Student: The target is a bacterial protein with a domain of the high potential iron-sulfur protein family, and our sequence may be just that domain.

Target sequence: MAQSTTELKKRAEEVDLSAESTNDDICGNCKYYQEMTDGIGYCAHRQVDMVVGEPWWCKLWEPDKETEAARKKG

The starting binder is a nanobody, numbered sequentially along its chain: QVQLQESGGGLVQAGGSLRLSCAASGSVDSDYNMTWYRQAPGKQREWVATMGNGGQILYASSVEGRFTLSRDNAKNTVYLQMNSLKPEDTAVYYCNLFESDESYWGQGTQVTVSS

A model of the two together, with the target as the first chain:
């Protein structure tokens, strides 16, 4: 079923989707992020399920494997 | 573990059609997210189309209106119907299943469109 603009905005609000992050946690290094093209990807989290910007962030953010490993090495 | 197998590639004349299949086996949820990418020699991998786990279907602008995704859940297979093919569509097409930071790739299927 195609998603309406209203439904997308509601989900974005529910997860505090922001066009910008103030730290290094971004959609681009989130475990749910799948790259589509430069700077744009699909968020596979079931509560998001929409196109997002790579530098964006939401409150459901979790590190992908590369970021998690890099941060553990300190 | 998930294994993917692409099929349906081949040689076709410009203006022709092909249907690619990506069959998934293993421990796959019924609403998994499947993406087609393509890569021509000497070029970066290009996103083609995504069938999201919530039913959203997205196409790259270069293929929108010509390519159509569909799914047969009984067969765990996603199809990419490619119509009005152009020489610039020539590439190896890969299907990808993405699930919580796990990315599974098929071996790829060659599509060659001659002028």
């Amino acid at each position: 079923m195609a998603q309406s603009t209203t439904e997308l905005k509601k989900r974005a609000e529910e997860v505090d989707l922001s066009a910008e992050s103030t730290n290094d946690d971004i959609c681009g290094n989130c475990k749910y992020y799948q790259e589509m093209t430069d700077g744009i990807g699909y968020c596979a989290h079931r509560q998001v399920d929409m196109v997002v910007g790579e530098p964006w962030w939401c409150k459901l953010w979790e590190p992908d494997k590369e970021t998690e490993a890099a941060r553990k090495k300190g | 573990q998930v294994q993917l197998q692409e099929s349906g590639g081949g040689l076709v004349q410009a203006g022709g059609s092909l249907r690619l299949s990506c069959a998934a086996s293993g421990s796959v949820d019924s609403d998994y997210n499947m993406t087609w990418y393509r890569q021509a020699p000497g070029k970066q991998r290009e996103w083609v189309a995504t069938m999201g786990n919530g039913g959203q279907i997205l196409y790259a602008s270069s293929v929108e209106g010509r390519f159509t995704l569909s799914r047969d859940n009984a067969k765990n297979t996603v199809y990419l119907q490619m119509n009005s093919l152009k020489p610039e569509d020539t590439a190896v097409y890969y299907c990808n299943l993405f699930e919580s930071d796990e990315s599974y790739w098929g071996q790829g299927t060659q599509v060659t469109v001659s002028s």

Where is the site?

Tutor: It centers on the target's strand residues Y33 to M36, Y42 and D49 to V51, bordered by K31, Y32, A44, R46, D64, K65 and the N-terminus. All structures and binding changes here come from a prediction model, with nothing measured in the lab. Each round is compared with the parent, the best design so far.

Student: We begin with D31→N, in the binder's CDR1. What happens?

Tutor: D31 forms a salt bridge with target R46. Predicted affinity is about unchanged, so the parent stays. The neutral amide only grazes R46, suggesting that this bridge is dispensable, perhaps because binder D29 also pairs with that arginine.

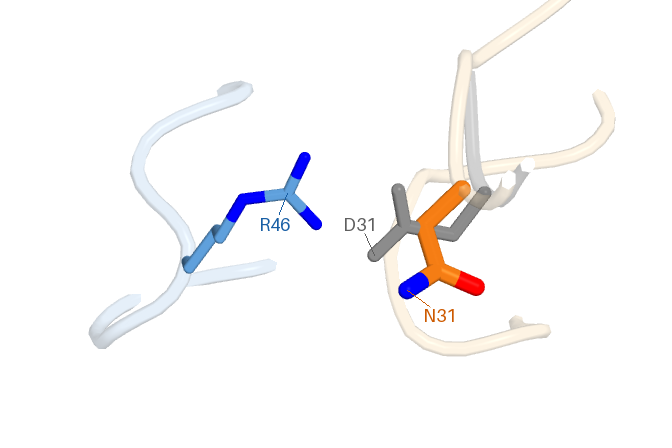
D31→N beside target R46, with the old side chain gray, the new one orange and target residues blue. These views use one predicted model apiece and draw its polar contacts as dashes; the text counts only contacts that most of the models share.

Student: What about G54→N, in CDR2?

Tutor: The glycine only skims target Y42 and D49. The replacement gives a better predicted binder and becomes the parent. N54 rests against target Q3 and D49 and hydrogen-bonds to both, while its neighbor N53 also engages D49. An amide can donate and accept hydrogen bonds, which probably suits this polar patch.

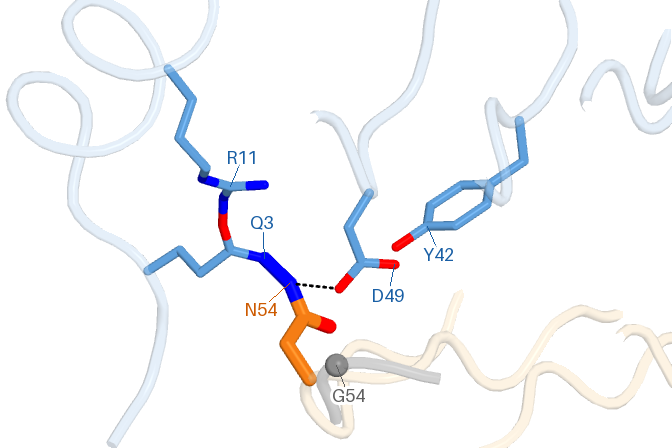
G54→N with target Q3, R11, Y42 and D49.

Student: And N33→P, in CDR1?

Tutor: N33 lies against target Y42 and A44. Proline is inferior by the score and is dropped. It touches the same residues, but binder N53 loses its side-chain hydrogen bond to target D49, and N54 its bond to target Q3. Proline's rigid backbone may disturb the neighboring CDR2.

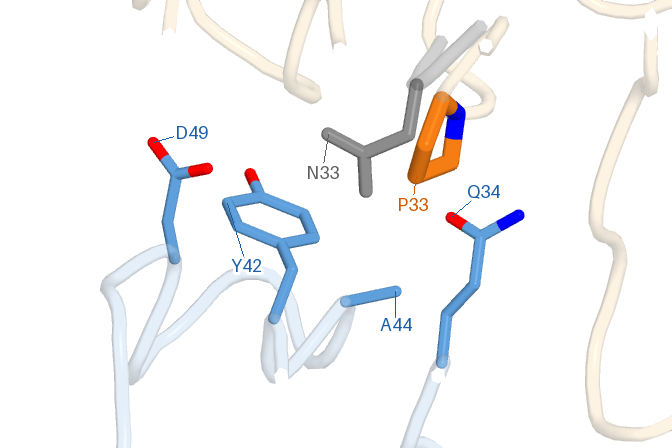
N33→P with target Q34, Y42, A44 and D49.

Student: How does G52→N fare in CDR2?

Tutor: G52 has only glancing contact with target Y42 and D49. Predicted affinity decreases, so glycine stays. N52 hydrogen-bonds to Y42, yet binder N53 loses its backbone bond to D49, and N54 leaves target Q3. Making room for a side chain here seems to cost more than the new bond returns.

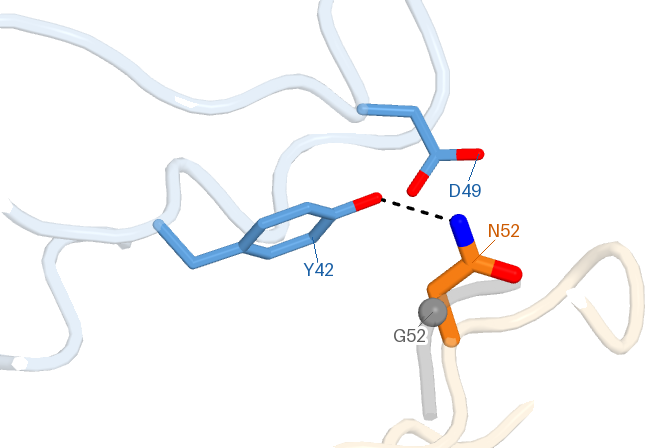
G52→N with target Y42 and D49.

Student: What does F98→S do in CDR3?

Tutor: The phenyl ring nestles against target K31, Y32 and A44. With serine the design is much less likely to bind, by the model, and is discarded. No reliable bound arrangement emerges, so I can only infer that a small polar group cannot replace the ring's broad hydrophobic contact.

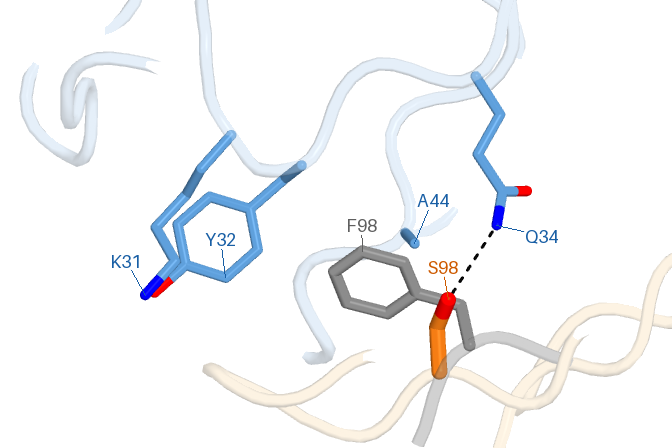
F98→S with target K31, Y32, Q34 and A44.

Student: What about G52→R?

Tutor: Again we start from a glycine that brushes target Y42 and D49. Arginine is computed to be strongly unfavorable and is not kept. The model cannot place the binder with confidence. Although D49 offers an opposite charge, both replacements here suggest too little room for a side chain.

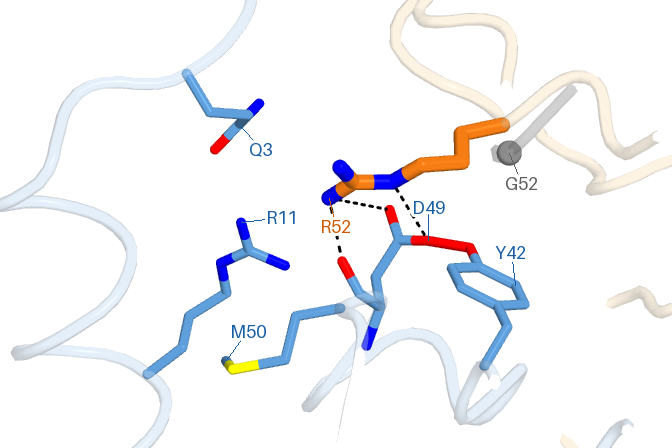
G52→R with target Q3, R11, Y42, D49 and M50.

Student: Next comes N53→F, in CDR2.

Tutor: N53 hydrogen-bonds to target D49 through both backbone and side chain. The score is about level, and the parent stands. F53 keeps the backbone bond and spreads across target A44, H45, R46 and D49. That added surface may offset lost contacts, including binder Y37's hydrogen bond to the backbone of target E35.

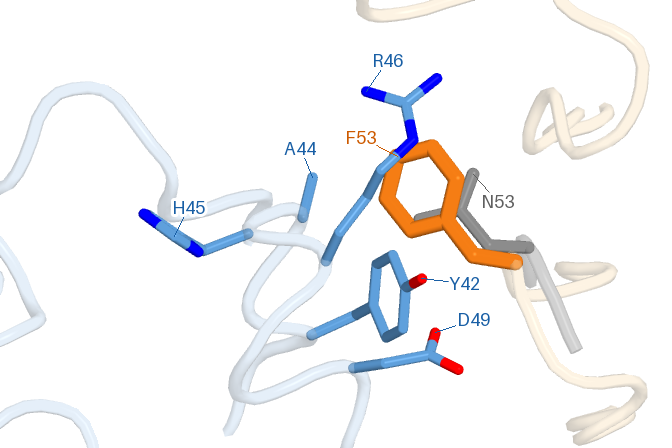
N53→F with target Y42, A44, H45, R46 and D49.

Student: How about N33→L?

Tutor: The asparagine sits against target Y42 and A44. Leucine makes an equally good predicted binder, so N33 remains. L33 preserves those contacts and reaches target Q34. Since the two side chains are similar in size, fit may matter more here than the amide does.

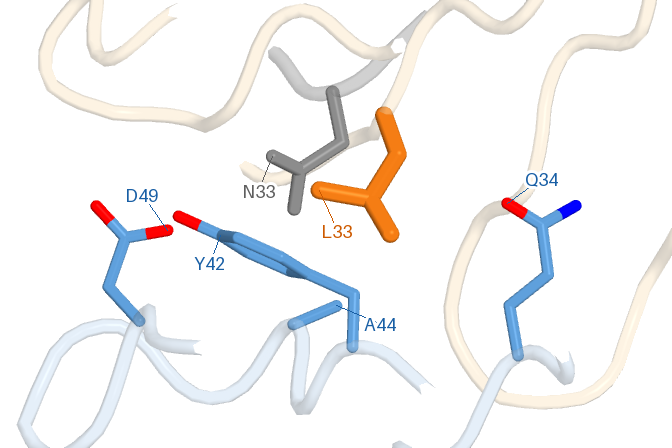
N33→L with target Q34, Y42, A44 and D49.

Student: And S100→D, in CDR3?

Tutor: S100 is only marginally in touch with target Y32 and R46. Predicted affinity holds roughly steady, and the parent is unchanged. D100 approaches R46 without forming a salt bridge, so its charge is probably too peripheral to help.

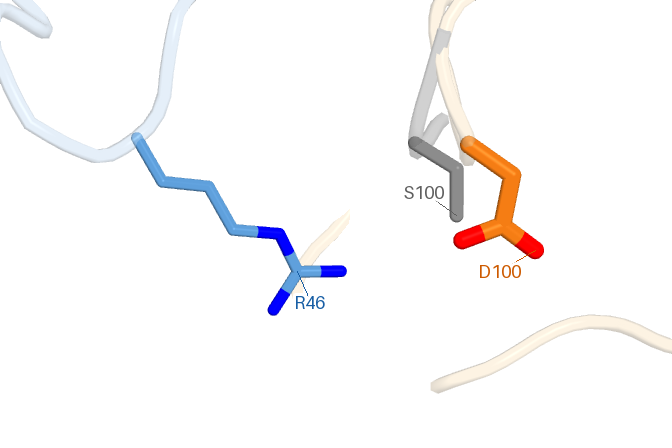
S100→D near target R46.

Student: What happens with N33→K?

Tutor: N33 leans on target Y42 and A44, as before. Lysine is far inferior by the score and is set aside. There is no trustworthy complex to inspect, but a long, charged side chain plausibly fits poorly in a spot that accepts neutral asparagine or leucine.

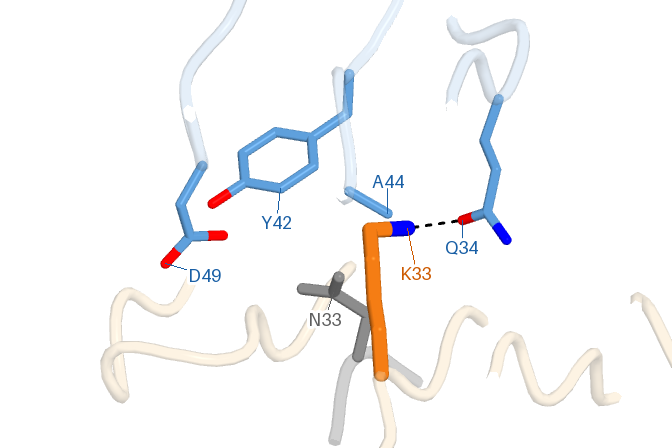
N33→K with target Q34, Y42, A44 and D49.

Student: Now consider L58→Y, in CDR2.

Tutor: The leucine contacts target M36 and Y42. Predicted affinity increases, and this design becomes the parent. Y58 covers target M36 and V51, binder T50 joins it against M36, and binder N53 shifts its hydrogen bonding from target D49 to Y42. The broad ring probably suits the hydrophobic methionine and valine, though the rearrangement may contribute too.

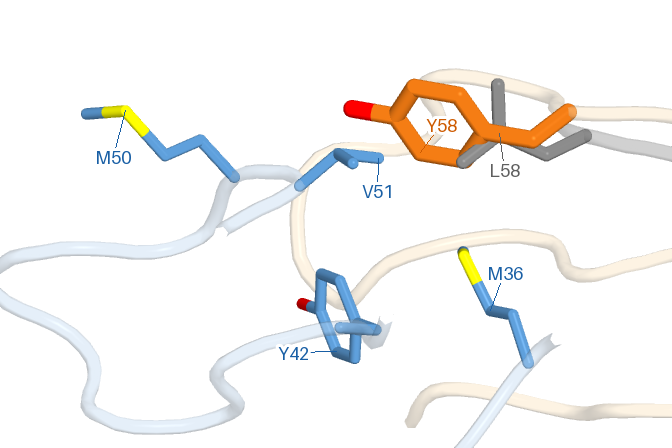
L58→Y with target M36, Y42, M50 and V51.

Student: What of Q56→Y, in the same loop?

Tutor: Q56 hardly reaches target A2 and Q3. Tyrosine is superior by the score and is carried forward. Y56 lies against target M1 and Q3, binder Y58 gains a hydrogen bond to Q3, and binder N53 regains its backbone bond to target D49. The ring seems to give the target's N-terminus a surface to settle on.

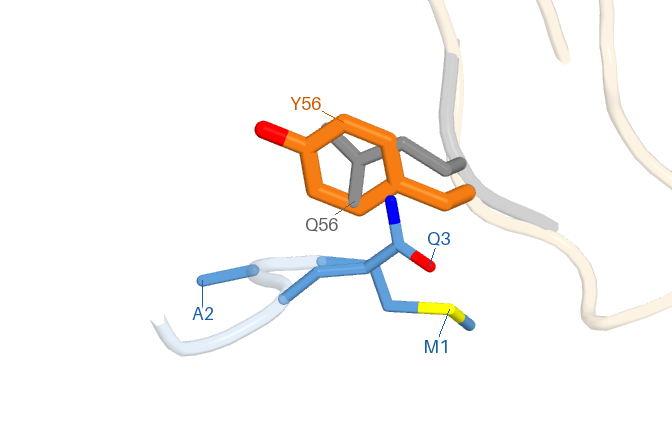
Q56→Y with target M1, A2 and Q3.

Student: How does S103→Q fare in CDR3?

Tutor: S103 has no lasting contact with the target. The replacement yields a much poorer predicted binder, so serine stays. Q103 just grazes target K31 and Q34, while hydrogen bonds from binder T35 to Q34 and from binder N53 to target Y42 disappear. The longer side chain may nudge the binder out of position, though such light contact hardly explains so large a drop.

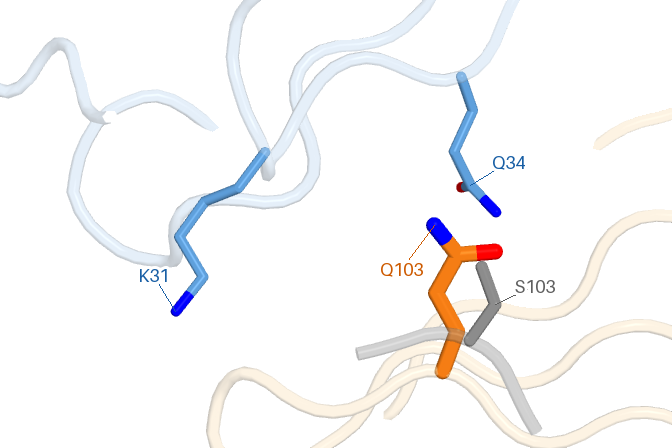
S103→Q with target K31 and Q34, the old binder laid onto the new pose.

Student: What does N53→F do in the current parent?

Tutor: Here N53 hydrogen-bonds to target Y42, D49 and the A44 backbone, and touches R46. The design is about as likely to bind, by the model, so N53 is retained. F53 keeps its backbone bonds to Y42 and D49 and rests on A44, R46 and D49, while binder E99 gains a salt bridge with R46. These gains apparently balance the lost side-chain bonds.

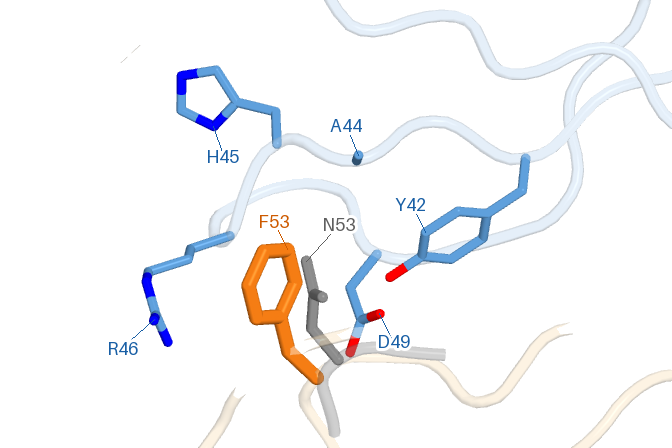
N53→F with target Y42, A44, H45, R46 and D49.

Student: And N33→S?

Tutor: In this parent N33 rests on target Y42. Predicted affinity decreases sharply, and the replacement is dropped. S33 still touches Y42 and adds a hydrogen bond to target Q34, but binder D29 loses its salt bridge with target R46, and binder N53 its backbone bond to target D49. Serine may be too small to support the surrounding loops as asparagine or leucine can.

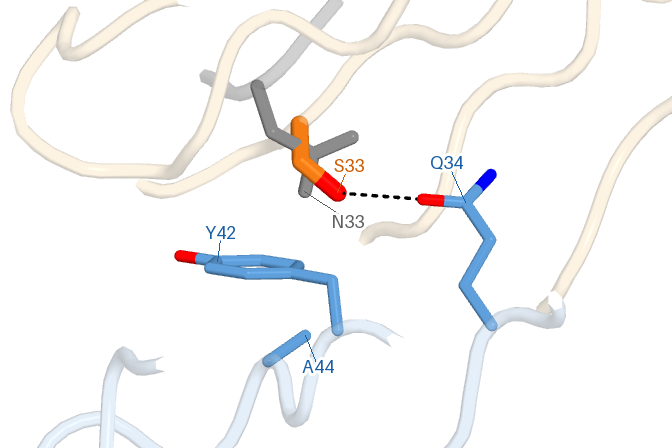
N33→S with target Q34, Y42 and A44.

Student: What about G55→S, in CDR2?

Tutor: G55 makes faint contact with target M1. Serine is computed to be unfavorable, so the parent stays. S55 finds no consistent partner, and the contacts offer little explanation. The loop may need a backbone conformation that glycine adopts more easily.

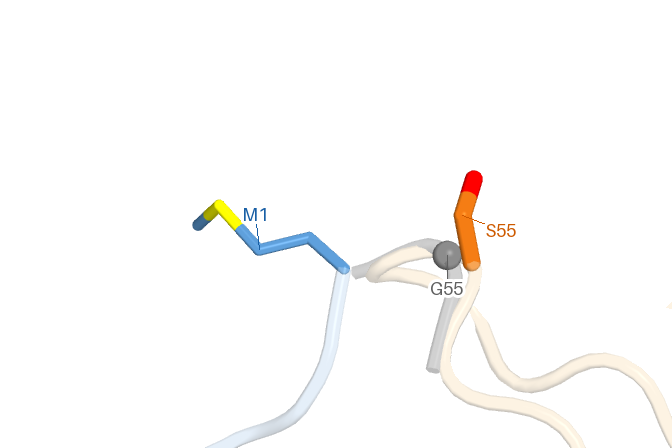
G55→S near target M1.

Student: How does F98→W turn out?

Tutor: F98 now fits against target Y32, Y33, Q34 and A44. Tryptophan is far inferior by the score and is not adopted. W98 touches target K31 instead of Y33, binder N53 loses its hydrogen bonds to target Y42, and binder D31 its salt bridge with target R46. Taken with the serine result, this suggests a space sized for phenylalanine.

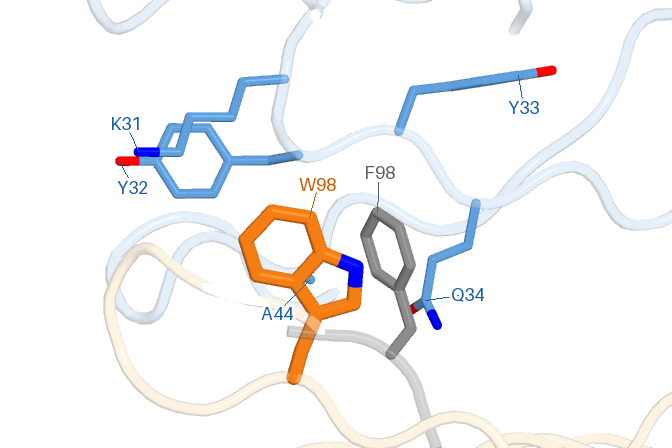
F98→W with target K31, Y32, Y33, Q34 and A44.

Student: Then there is D101→Y, in CDR3.

Tutor: D101 lies against target K31, D64 and K65. It makes a backbone-to-backbone hydrogen bond with K31 and bonds to the K65 backbone, although D64 puts a like charge nearby. With tyrosine, predicted affinity decreases greatly, so aspartate stays. Y101 sits against target Y32 and H45 instead, and binder N53 loses bonds to target Y42 and A44. The bulky ring probably cannot occupy the aspartate's niche.

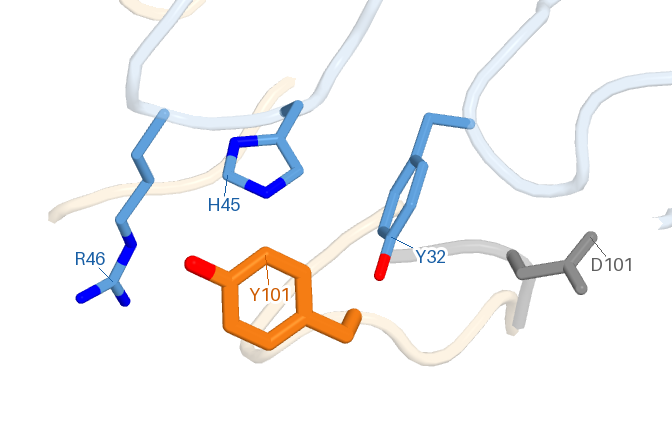
D101→Y with target Y32, H45 and R46, the old binder laid onto the new pose.

Student: And D101→H?

Tutor: The starting point is the same aspartate, held among target K31, D64 and K65. Histidine makes the design much less likely to bind, by the model, and is discarded. H101 rests only on target Y32, and bonds from binder T35 to target Q34 and binder N53 to target Y42 vanish. Both rings remove the like charge but forfeit the original contacts, which appear to matter more.

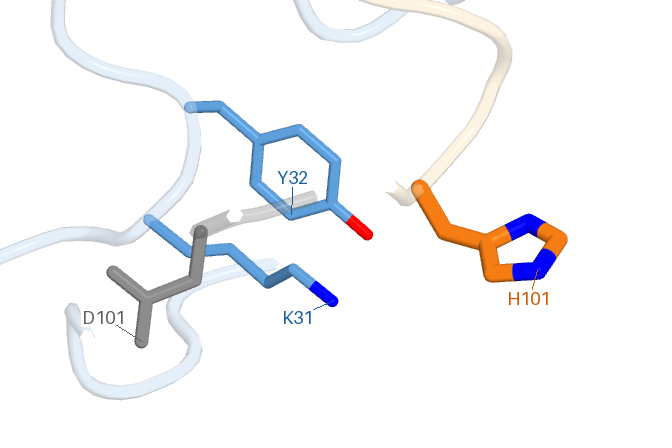
D101→H with target K31 and Y32, the old binder laid onto the new pose.

Student: Which design is best overall?

Tutor: The one carrying G54→N/Q56→Y/L58→Y, all in CDR2. It is a far better predicted binder than the start, though its modelled interface is only moderately confident.

Final sequence: QVQLQESGGGLVQAGGSLRLSCAASGSVDSDYNMTWYRQAPGKQREWVATMGNNGYIYYASSVEGRFTLSRDNAKNTVYLQMNSLKPEDTAVYYCNLFESDESYWGQGTQVTVSS

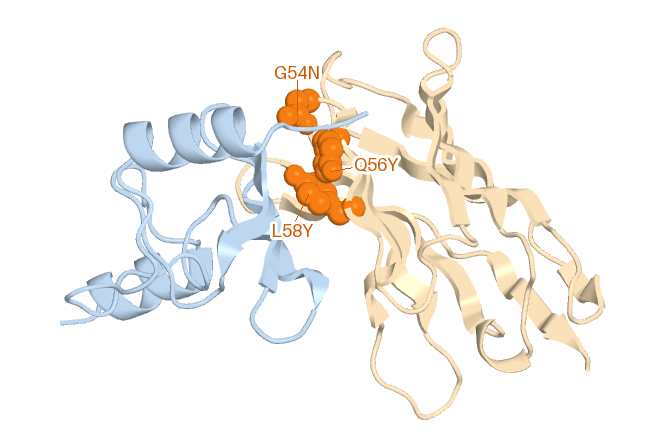
The final complex, with the target pale blue, the binder pale orange and side chains that differ from the start as orange spheres.

Student: So what does this target want from a binder?

Tutor: In CDR3, the predictions favor phenylalanine at 98, against target Y32, Y33, Q34 and A44, and aspartate at 101, beside target K31 and K65. In CDR2, they favor asparagine at 54 for target Q3 and D49, tyrosine at 56 against the target's N-terminus, and tyrosine at 58 over target M36 and V51. Binder position 33, facing target Y42, suits a medium-sized neutral side chain such as asparagine or leucine, while 53 accepts asparagine or phenylalanine.

Other modelled contacts go untested by replacement. Binder T35 and N96 hydrogen-bond to target Q34, and binder Y37 to the target's E35 backbone. Binder W47 and T50 meet target M36, while binder D29 and E102 pair with target R46 and K65, respectively.

The predictions argue against replacing the binder's glycines at 52 and 55, and against proline, lysine or serine at 33, serine or tryptophan at 98, tyrosine or histidine at 101, and glutamine at 103. Negative charge at 31 or 100 makes little computed difference. Overall, they favor extending CDR2 contacts where the parent has room, while preserving the hydrogen bonds around target Q34, Y42 and D49.